Reshaping a nanobody against a DUF1902 protein

A methionine on a helix of the target, a DUF1902 domain-containing protein from Cyanophyceae, offers a binder an oily foothold among polar and charged neighbours. Nearby strands add a second hydrophobic patch with an acidic rim. All structures and binding outcomes here come from computation, not experiment.

Target: MIKSYSIEAFWDAESGVWVATSEDVPGLATEAETLDTLNNKLRQMIPELLILNGIVAEDYTGSIAIELTTHRQEIIEIVS

Starting nanobody: QLQLQESGPGLVKPSETLSLTCTVSGGSIDSSADYWGWIRQPPGKGLEWIGHILRSGRTYYNPSLENRVTISVDTSKNQFSLKLSSVTAADTAVYYCARMAYDGGSDSAELYRGQGTLVTVSS

Modelled complex:
């Protein structure tokens, strides 16, 4: 059974980035201009933080799952 | 080789503000790191993440501490700092400054922390 970690991301239109945080991964906060870049960062950063926090052992060889939920609001102007 | 060094008072009185500085050497605080932050370990307990500041200036604090924590950067001195207000004995811990770097070229992340500095909150 693979343990799953929930990540929340929202689009910050002023900064032009996706911002990701998690209550399941202490210390996780990062930004990226695209979701592809964000996912790449998360794949690398999350294991480092889980090990640092003692949630995952340094010698763990199994898999983990990441569930990324994204939120984006965009204002679309209708012009004529 | 990038290095992190914590500095500040080792003894702080209850109700006062704990103030620590992390000096970065062997690299620029401005250039490549994804974030700079602070972690602590109370005696006999696990690590507790305090918070960090991203290159954008955005800060993220542990919710249990967020009303008492300020993290800031001084790029001219290549330093970042922690202020934790209204301390109690529960804030006694080894405090570590930390750096998370992501390299898009090698698609890798690396987490560094300093040696740590013990801060005791006591009368």
């Amino acid at each position: 059974m693979i343990k799953s970690y929930s990540i929340e991301a929202f689009w910050d239109a002023e900064s032009g980035v996706w911002v990701a945080t998690s209550e399941d991964v202490p210390g996780l906060a990062t930004e990226a201009e695209t979701l592809d870049t964000l996912n790449n960062k998360l794949r690398q950063m999350i294991p480092e933080l889980l090990i640092l926090n003692g949630i995952v052992a340094e010698d763990y060889t199994g898999s983990i799952a990441i569930e990324l939920t994204t939120h984006r609001q965009e204002i679309i102007e209708i012009v004529s | 080789q990038l290095q992190l060094q914590e500095s500040g008072p080792g003894l702080v009185k209850p109700s006062e503000t704990l103030s620590l500085t992390c000096t970065v050497s062997g690299g620029s605080i401005d250039s490549s790191a994804d974030y700079w932050g602070w972690i602590r370990q109370p005696p006999g307990k696990g690590l507790e993440w305090i918070g960090h500041i991203l290159r954008s200036g955005r800060t993220y604090y542990n919710p249990s501490l967020e009303n008492r924590v300020t993290i800031s950067v001084d790029t001219s001195k290549n330093q970042f700092s922690l202020k934790l207000s209204s301390v109690t004995a529960a804030d006694t811990a080894v405090y570590y400054c930390a750096r998370m770097a992501y390299d898009g070229g090698s698609d890798s992340a690396e987490l560094y922390r300093g040696q740590g500095t013990l801060v005791t909150v006591s009368s």

Numbering runs sequentially along each chain, without an antibody scheme. Each step changes nanobody residues in the parent, the best design so far.

The first step makes p.Ser32Gly in CDR1 with p.Gly104Glu and p.Asp107Asn in CDR3. Only Asp107 has a steady contact, a backbone hydrogen bond to target Gln44. The set is predicted to improve binding and becomes the parent. Asn107 rests against target Asn40 and Gln44, Glu104 grazes target Thr37, and binder Arg58 gains a hydrogen bond to target Ser15. A neutral amide may suit this polar stretch of helix, though its contribution is not isolated.

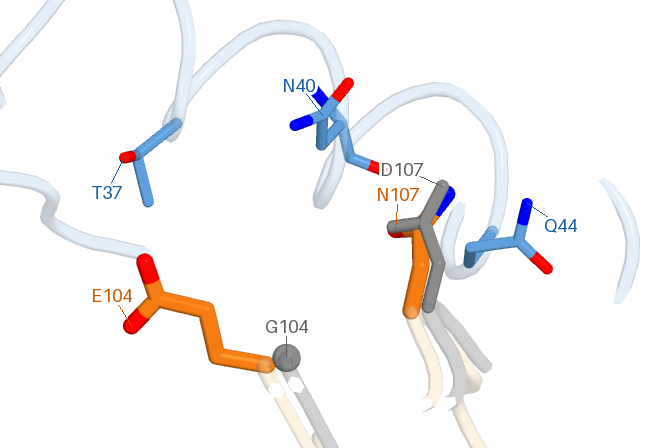
Changes p.Asp107Asn and p.Gly104Glu, old side chains gray and new ones orange, beside target Thr37, Asn40 and Gln44 in blue. Each close-up shows one of several predicted models, with close polar atoms joined by dashes; the text follows the consensus of the predictions, so the two can differ.

Next come p.Ile29Val, p.Asp30Ser and p.Ala33Pro, at CDR1 positions without lasting contacts, and p.Glu110Asp, where CDR3 brushes target Glu48. Together they are predicted to impair binding greatly. No new residue engages the target, and the bond to target Ser15 disappears. Proline may distort the loop, but the contacts leave the cause unclear.

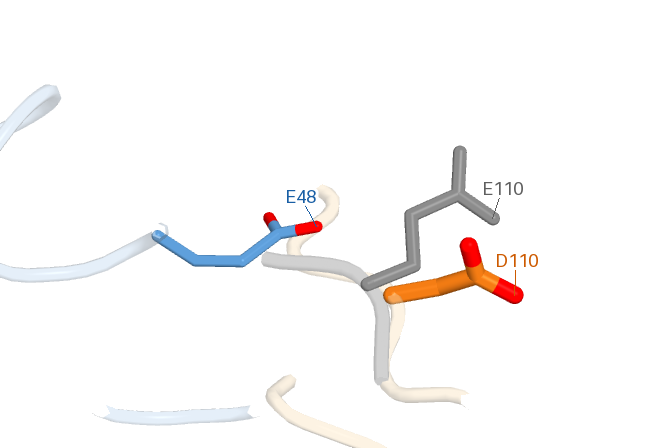
Change p.Glu110Asp beside target Glu48.

Step three combines p.Asp34Trp, p.Tyr35His and p.Tyr102Trp. In CDR1, Asp34 hydrogen-bonds to target Thr30 and forms a salt bridge with target Lys41, while Tyr35 bonds to the backbone of target Gly27. In CDR3, Tyr102 lies along target Asn40, Lys41 and Gln44. Binding is predicted to be severely impaired, and no reliable complex emerges. Lost charge pairing and two bulky indoles are plausible causes.

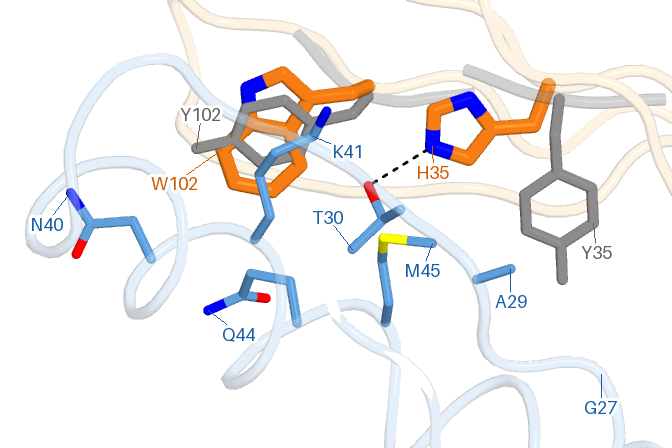
Changes p.Tyr102Trp and p.Tyr35His with target Gly27, Ala29, Lys41 and Gln44.

Step four makes p.Ser56Asp, p.Arg58Lys, p.Ser108Gly and p.Leu111Ile. In CDR2, Ser56 hydrogen-bonds to target Glu31, and Arg58 pairs with target Asp12 and Glu31. In CDR3, Ser108 skims target Gln44, and Leu111 covers target Glu48, Leu49 and Leu52. This is predicted to impair binding sharply, leaving the nanobody's placement uncertain. Aspartate probably repels the acidic rim, and lysine may not reproduce arginine's several bonds.

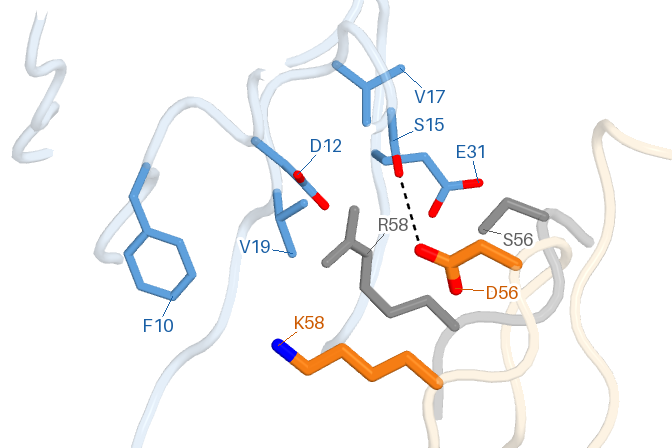
Changes p.Arg58Lys and p.Ser56Asp with target Asp12, Ser15 and Glu31.

Step five brings p.Tyr35Trp, p.Glu104Gly, p.Asn107Asp and p.Ala109Leu. Tyr35 bonds to target Gly27, Glu104 and Asn107 border the helix, and Ala109 nestles against target Gln44 and Met45. A large impairment of binding is predicted. Leu109 also reaches target Glu48, but Trp35 makes only glancing contacts and binder Asp34 loses its hydrogen bond. The extra bulk may displace the loops.

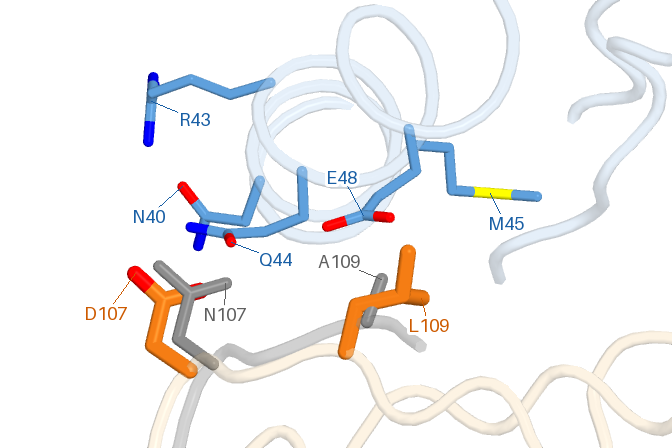
Changes p.Ala109Leu and p.Asn107Asp with target Gln44, Met45 and Glu48.

Step six applies p.Leu54Phe, p.Asn107Leu and p.Leu111Val. Leu54 in CDR2 lies across target Ala29, Thr30 and Glu31, while the other two meet the helix. The trio is predicted to impair binding heavily. Phe54 and Val111 keep the same partners, but Leu107 only grazes target Gln44, and framework Trp49 loses target Leu49, Leu52 and Asn53. Altered side-chain sizes may tilt the nanobody.

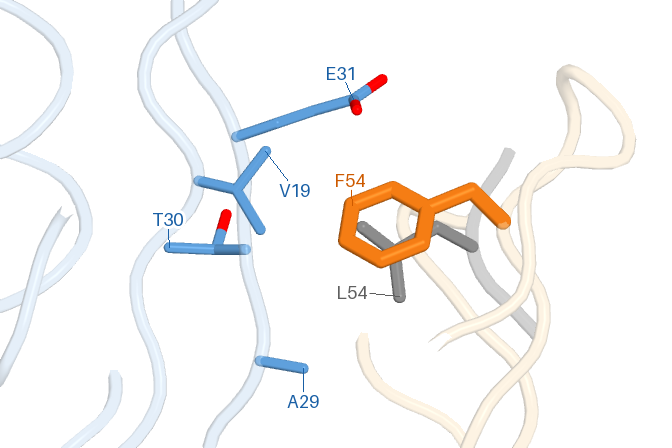
Change p.Leu54Phe with target Ala29, Thr30 and Glu31.

In step seven, p.Leu54His alters that same contact with target Ala29 to Glu31, while p.Tyr102His and p.Ala109Ser alter two neighbours of target Gln44. These changes are predicted to impair binding greatly, and no dependable arrangement is found. All three add polarity, which probably weakens hydrophobic packing.

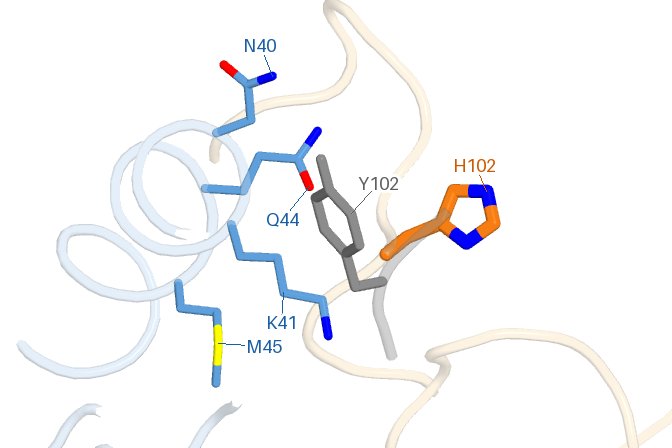
Change p.Tyr102His with target Asn40, Lys41, Gln44 and Met45.

Step eight joins p.Ser56Arg, p.Met100Trp and p.Asn107Leu. Ser56 bonds to target Glu31, Met100 in CDR3 sits on target Met45 and Leu49, and Asn107 meets target Asn40 and Gln44. Predicted binding is strongly impaired. Arg56 forms salt bridges with target Glu31 and Glu33, and Trp100 keeps both partners, yet binder Asp34, Tyr35 and Trp49 all lose hydrogen bonds. The larger residues may wedge the surfaces apart.

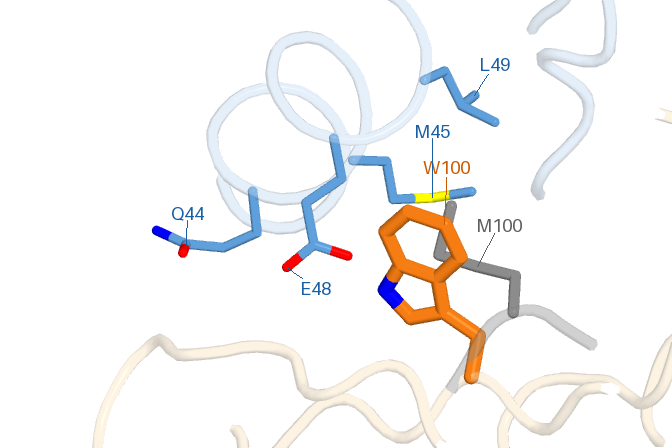
Change p.Met100Trp with target Met45 and Leu49.

Step nine tries p.Tyr35Arg, p.Tyr60Phe and p.Asn107Gly. Tyr35 touches target Gly27 and Ala29, Tyr60 in CDR2 covers target Val19, Thr21 and Ala29, and Asn107 leans on the helix. The set is predicted to impair binding. Arg35 bonds to the target backbone and Phe60 retains its partners, but Gly107 makes little contact and binder Tyr102 loses target Gln44. A more flexible CDR3 could be responsible.

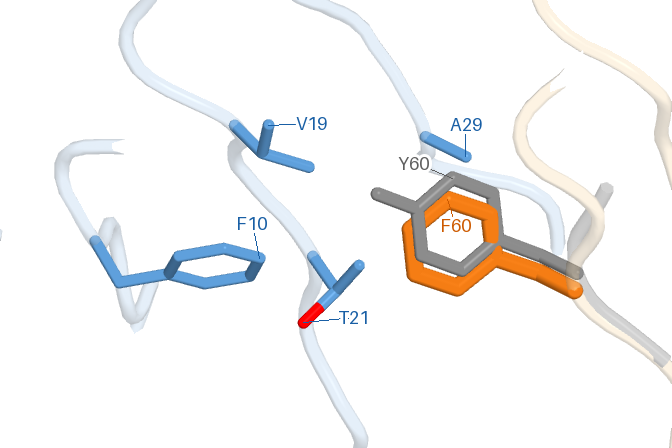
Change p.Tyr60Phe with target Val19, Thr21 and Ala29.

Step ten introduces p.Leu54Ile, p.Ser108Arg and p.Glu110Thr. Leu54 spans target Ala29 to Glu31, whereas the other two merely brush the helix. The prediction is greatly impaired binding. Ile54 keeps only target Glu31, and binder Arg58 slips off target Val19. Isoleucine branches closer to the backbone than leucine and may fit this surface poorly.

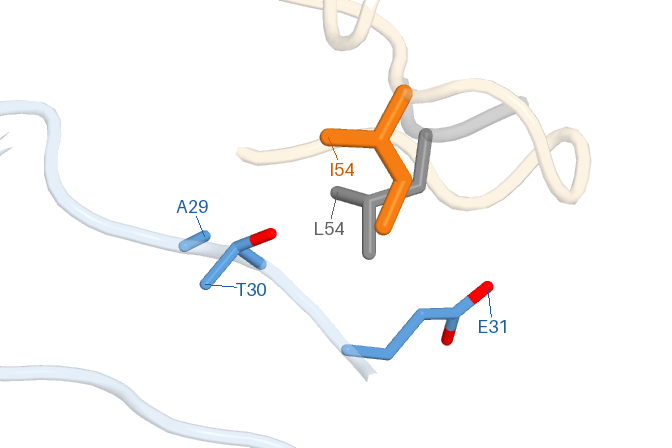
Change p.Leu54Ile with target Ala29, Thr30 and Glu31.

In step eleven, p.Asp34Tyr, p.Arg58Asn and p.Tyr102Leu replace the salt-bridge partners of target Lys41, Asp12 and Glu31, along with a ring lying on the helix. They are predicted to impair binding severely. No trustworthy complex results, plausibly because charge pairing is removed from both helix and strands.

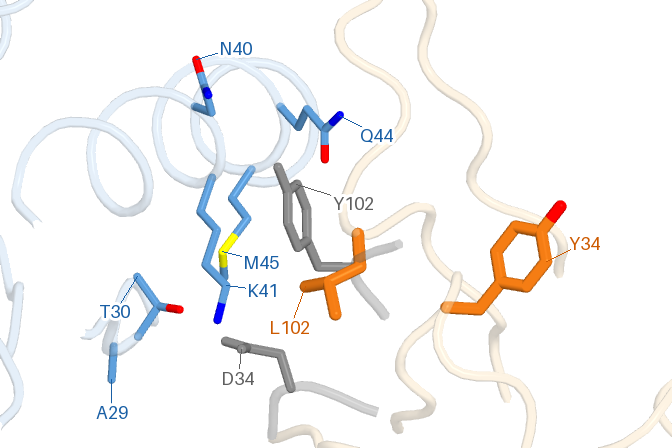
Changes p.Tyr102Leu and p.Asp34Tyr with target Thr30, Lys41, Gln44 and Met45.

Step twelve makes p.Asp34Trp, p.Ser108Leu and p.Leu111Asp. Asp34 pairs with target Lys41, Ser108 skims target Gln44, and Leu111 covers target Glu48, Leu49 and Leu52. Binding is predicted to be greatly impaired, with no settled geometry. Besides the lost salt bridge, an acid facing a glutamate and two leucines is probably costly.

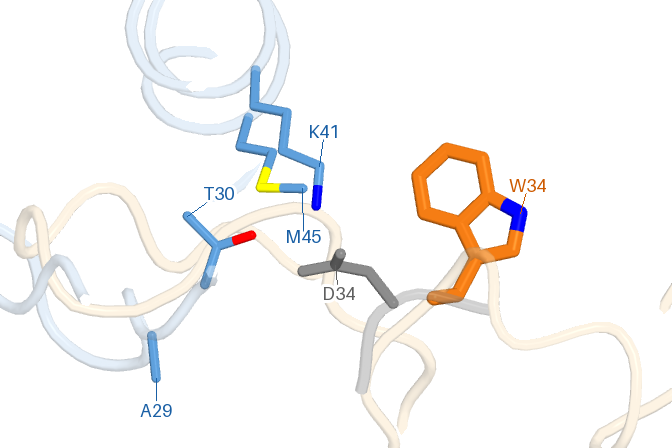
Change p.Asp34Trp, overlaid on the parent's pose, with target Thr30, Lys41 and Met45.

Step thirteen combines p.Ser56Arg, p.Ser108Gln and p.Ala109Leu. Ser56 bonds to target Glu31, Ser108 brushes target Gln44, and Ala109 abuts target Gln44 and Met45. This is predicted to impair binding by a wide margin. Arg56 gains two salt bridges and Leu109 reaches target Glu48, but binder Tyr35 loses its hydrogen bond and binder Trp49 leaves target Leu49 and Leu52. Local gains seem to cost overall fit.

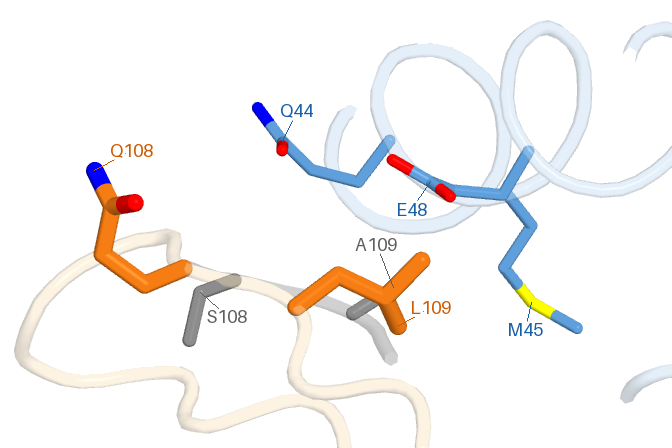
Changes p.Ala109Leu and p.Ser108Gln with target Gln44, Met45 and Glu48.

Step fourteen applies p.Gly32Ser, p.Tyr60Met, p.Asn107Asp and p.Ser108Leu. Gly32 has no steady partner, Tyr60 covers target Val19, Thr21 and Ala29, and the other two lie by target Gln44. The combination is predicted to improve binding and is carried forward. Met60 keeps all three partners, while Asp107 and Leu108 touch the helix only lightly. Flexible methionine may follow the strands more closely, though the contacts show no clear gain.

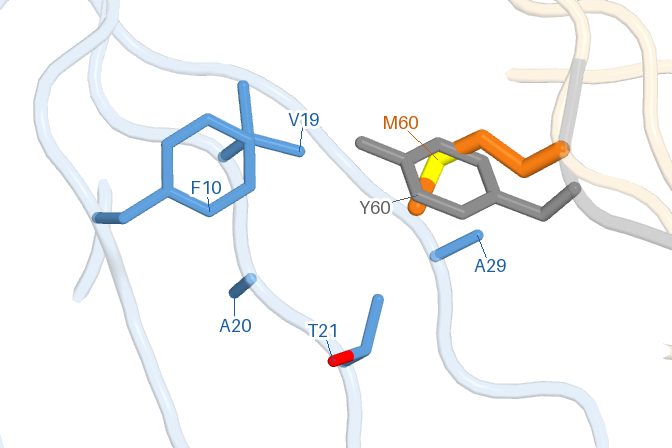
Change p.Tyr60Met with target Val19, Thr21 and Ala29.

Step fifteen brings p.Met60Tyr, p.Gly105Glu and p.Glu110Asp. Met60 covers the strand patch, Gly105 has no regular contact, and Glu110 grazes target Glu48. These are predicted to impair binding substantially. Tyr60 meets the same residues and Glu105 stays free, but Asp110 lies close to target Glu48. Repulsion may contribute, although that close approach is absent in step two.

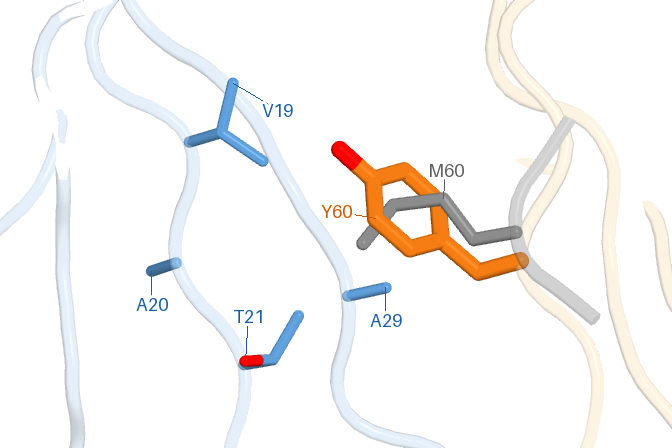
Change p.Met60Tyr with target Val19, Thr21 and Ala29.

Step sixteen tries p.Tyr35Ile, p.Met60Val and p.Leu108Thr. Tyr35 bonds to target Gly27, Met60 rests on the strand patch, and Leu108 skims target Gln44. A major impairment of binding is predicted. Ile35 lacks the hydrogen bond, Val60 misses target Val19, and binder Arg58 loses its salt bridge to target Glu31. Valine may be too short to keep CDR2 seated.

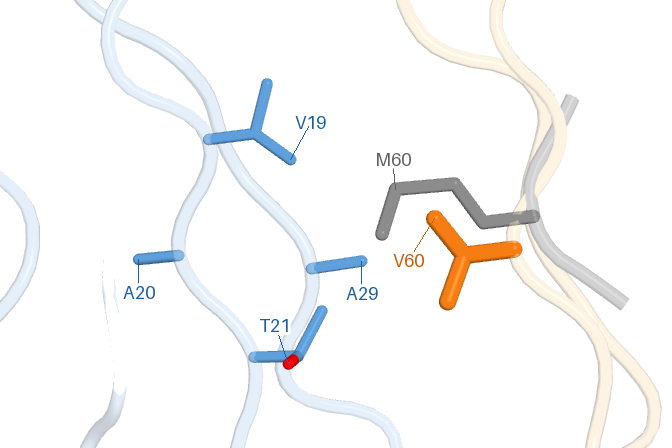
Change p.Met60Val with target Val19, Thr21 and Ala29.

Step seventeen makes p.Tyr35Ser, p.Asp107Asn and p.Leu108Ser. Tyr35 bonds to target Gly27 and leans on target Ala29, while the other two brush the helix. The set is predicted to improve binding and becomes the parent. Ser35 gives up the bond and scarcely reaches target Ala29, while Asn107 settles against target Gln44. The tyrosine's bond thus appears dispensable, and a small residue may leave its neighbours more room.

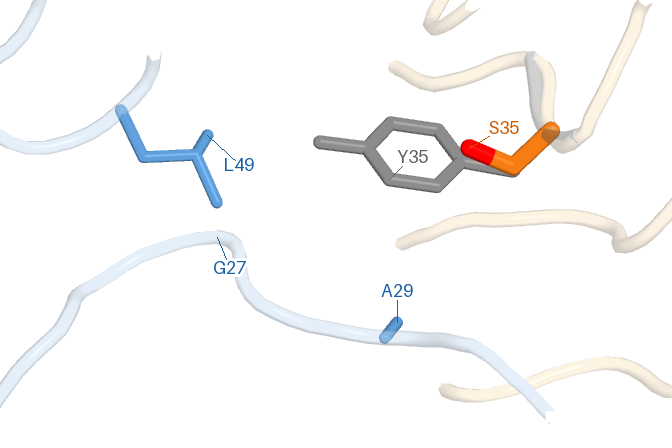
Change p.Tyr35Ser with target Gly27, Ala29 and Leu49.

Step eighteen joins p.Asp34Glu, p.Leu54Phe and p.Met60Phe. Asp34 engages target Thr30, Lys41 and Met45, Leu54 spans target Ala29 to Glu31, and Met60 covers target Val19 and Ala29. The changes are predicted to impair binding greatly. All those contacts survive, but binder Leu111 loses its backbone hydrogen bond and packing with target Glu48. Three larger side chains may shift the whole interface.

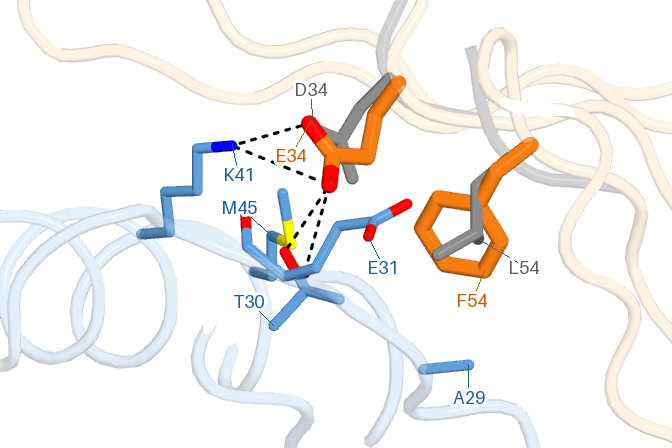
Changes p.Asp34Glu and p.Leu54Phe with target Thr30, Glu31, Lys41 and Met45.

The best design comes from step seventeen. Relative to the start it carries p.Tyr35Ser, p.Tyr60Met, p.Gly104Glu and p.Asp107Asn, which together are predicted to improve binding greatly.

Final nanobody: QLQLQESGPGLVKPSETLSLTCTVSGGSIDSSADSWGWIRQPPGKGLEWIGHILRSGRTMYNPSLENRVTISVDTSKNQFSLKLSSVTAADTAVYYCARMAYDEGSNSAELYRGQGTLVTVSS

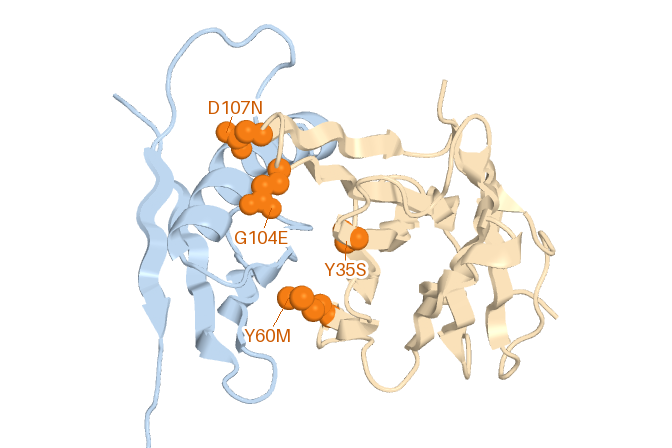
The whole final complex, target pale blue and binder pale orange, with side chains that differ from the start as orange spheres.

Because changes always come in groups, each position's preference is an inference. The predictions favor two charged anchors on the binder: Asp34 for target Thr30 and Lys41, and Arg58 for target Asp12 and Glu31, supported by a small, neutral Ser56. Over the strands they favor binder Leu54 and a flexible Met60. Around target Met45 they favor binder Met100, aromatic Tyr102 and compact Ala109, while binder Leu111 and framework Leu47 and Trp49 cover target Leu52.

Binder position 35 fares well as serine, with binder His52 bonding to the backbone of target Gly27, and position 107 accepts asparagine or aspartate. The predictions disfavor removing the salt bridges, putting acids near target Glu31 or Glu48, making hydrophobic contacts polar, and enlarging binder positions 34, 54, 56, 100 or 109, even when the larger residue adds contacts.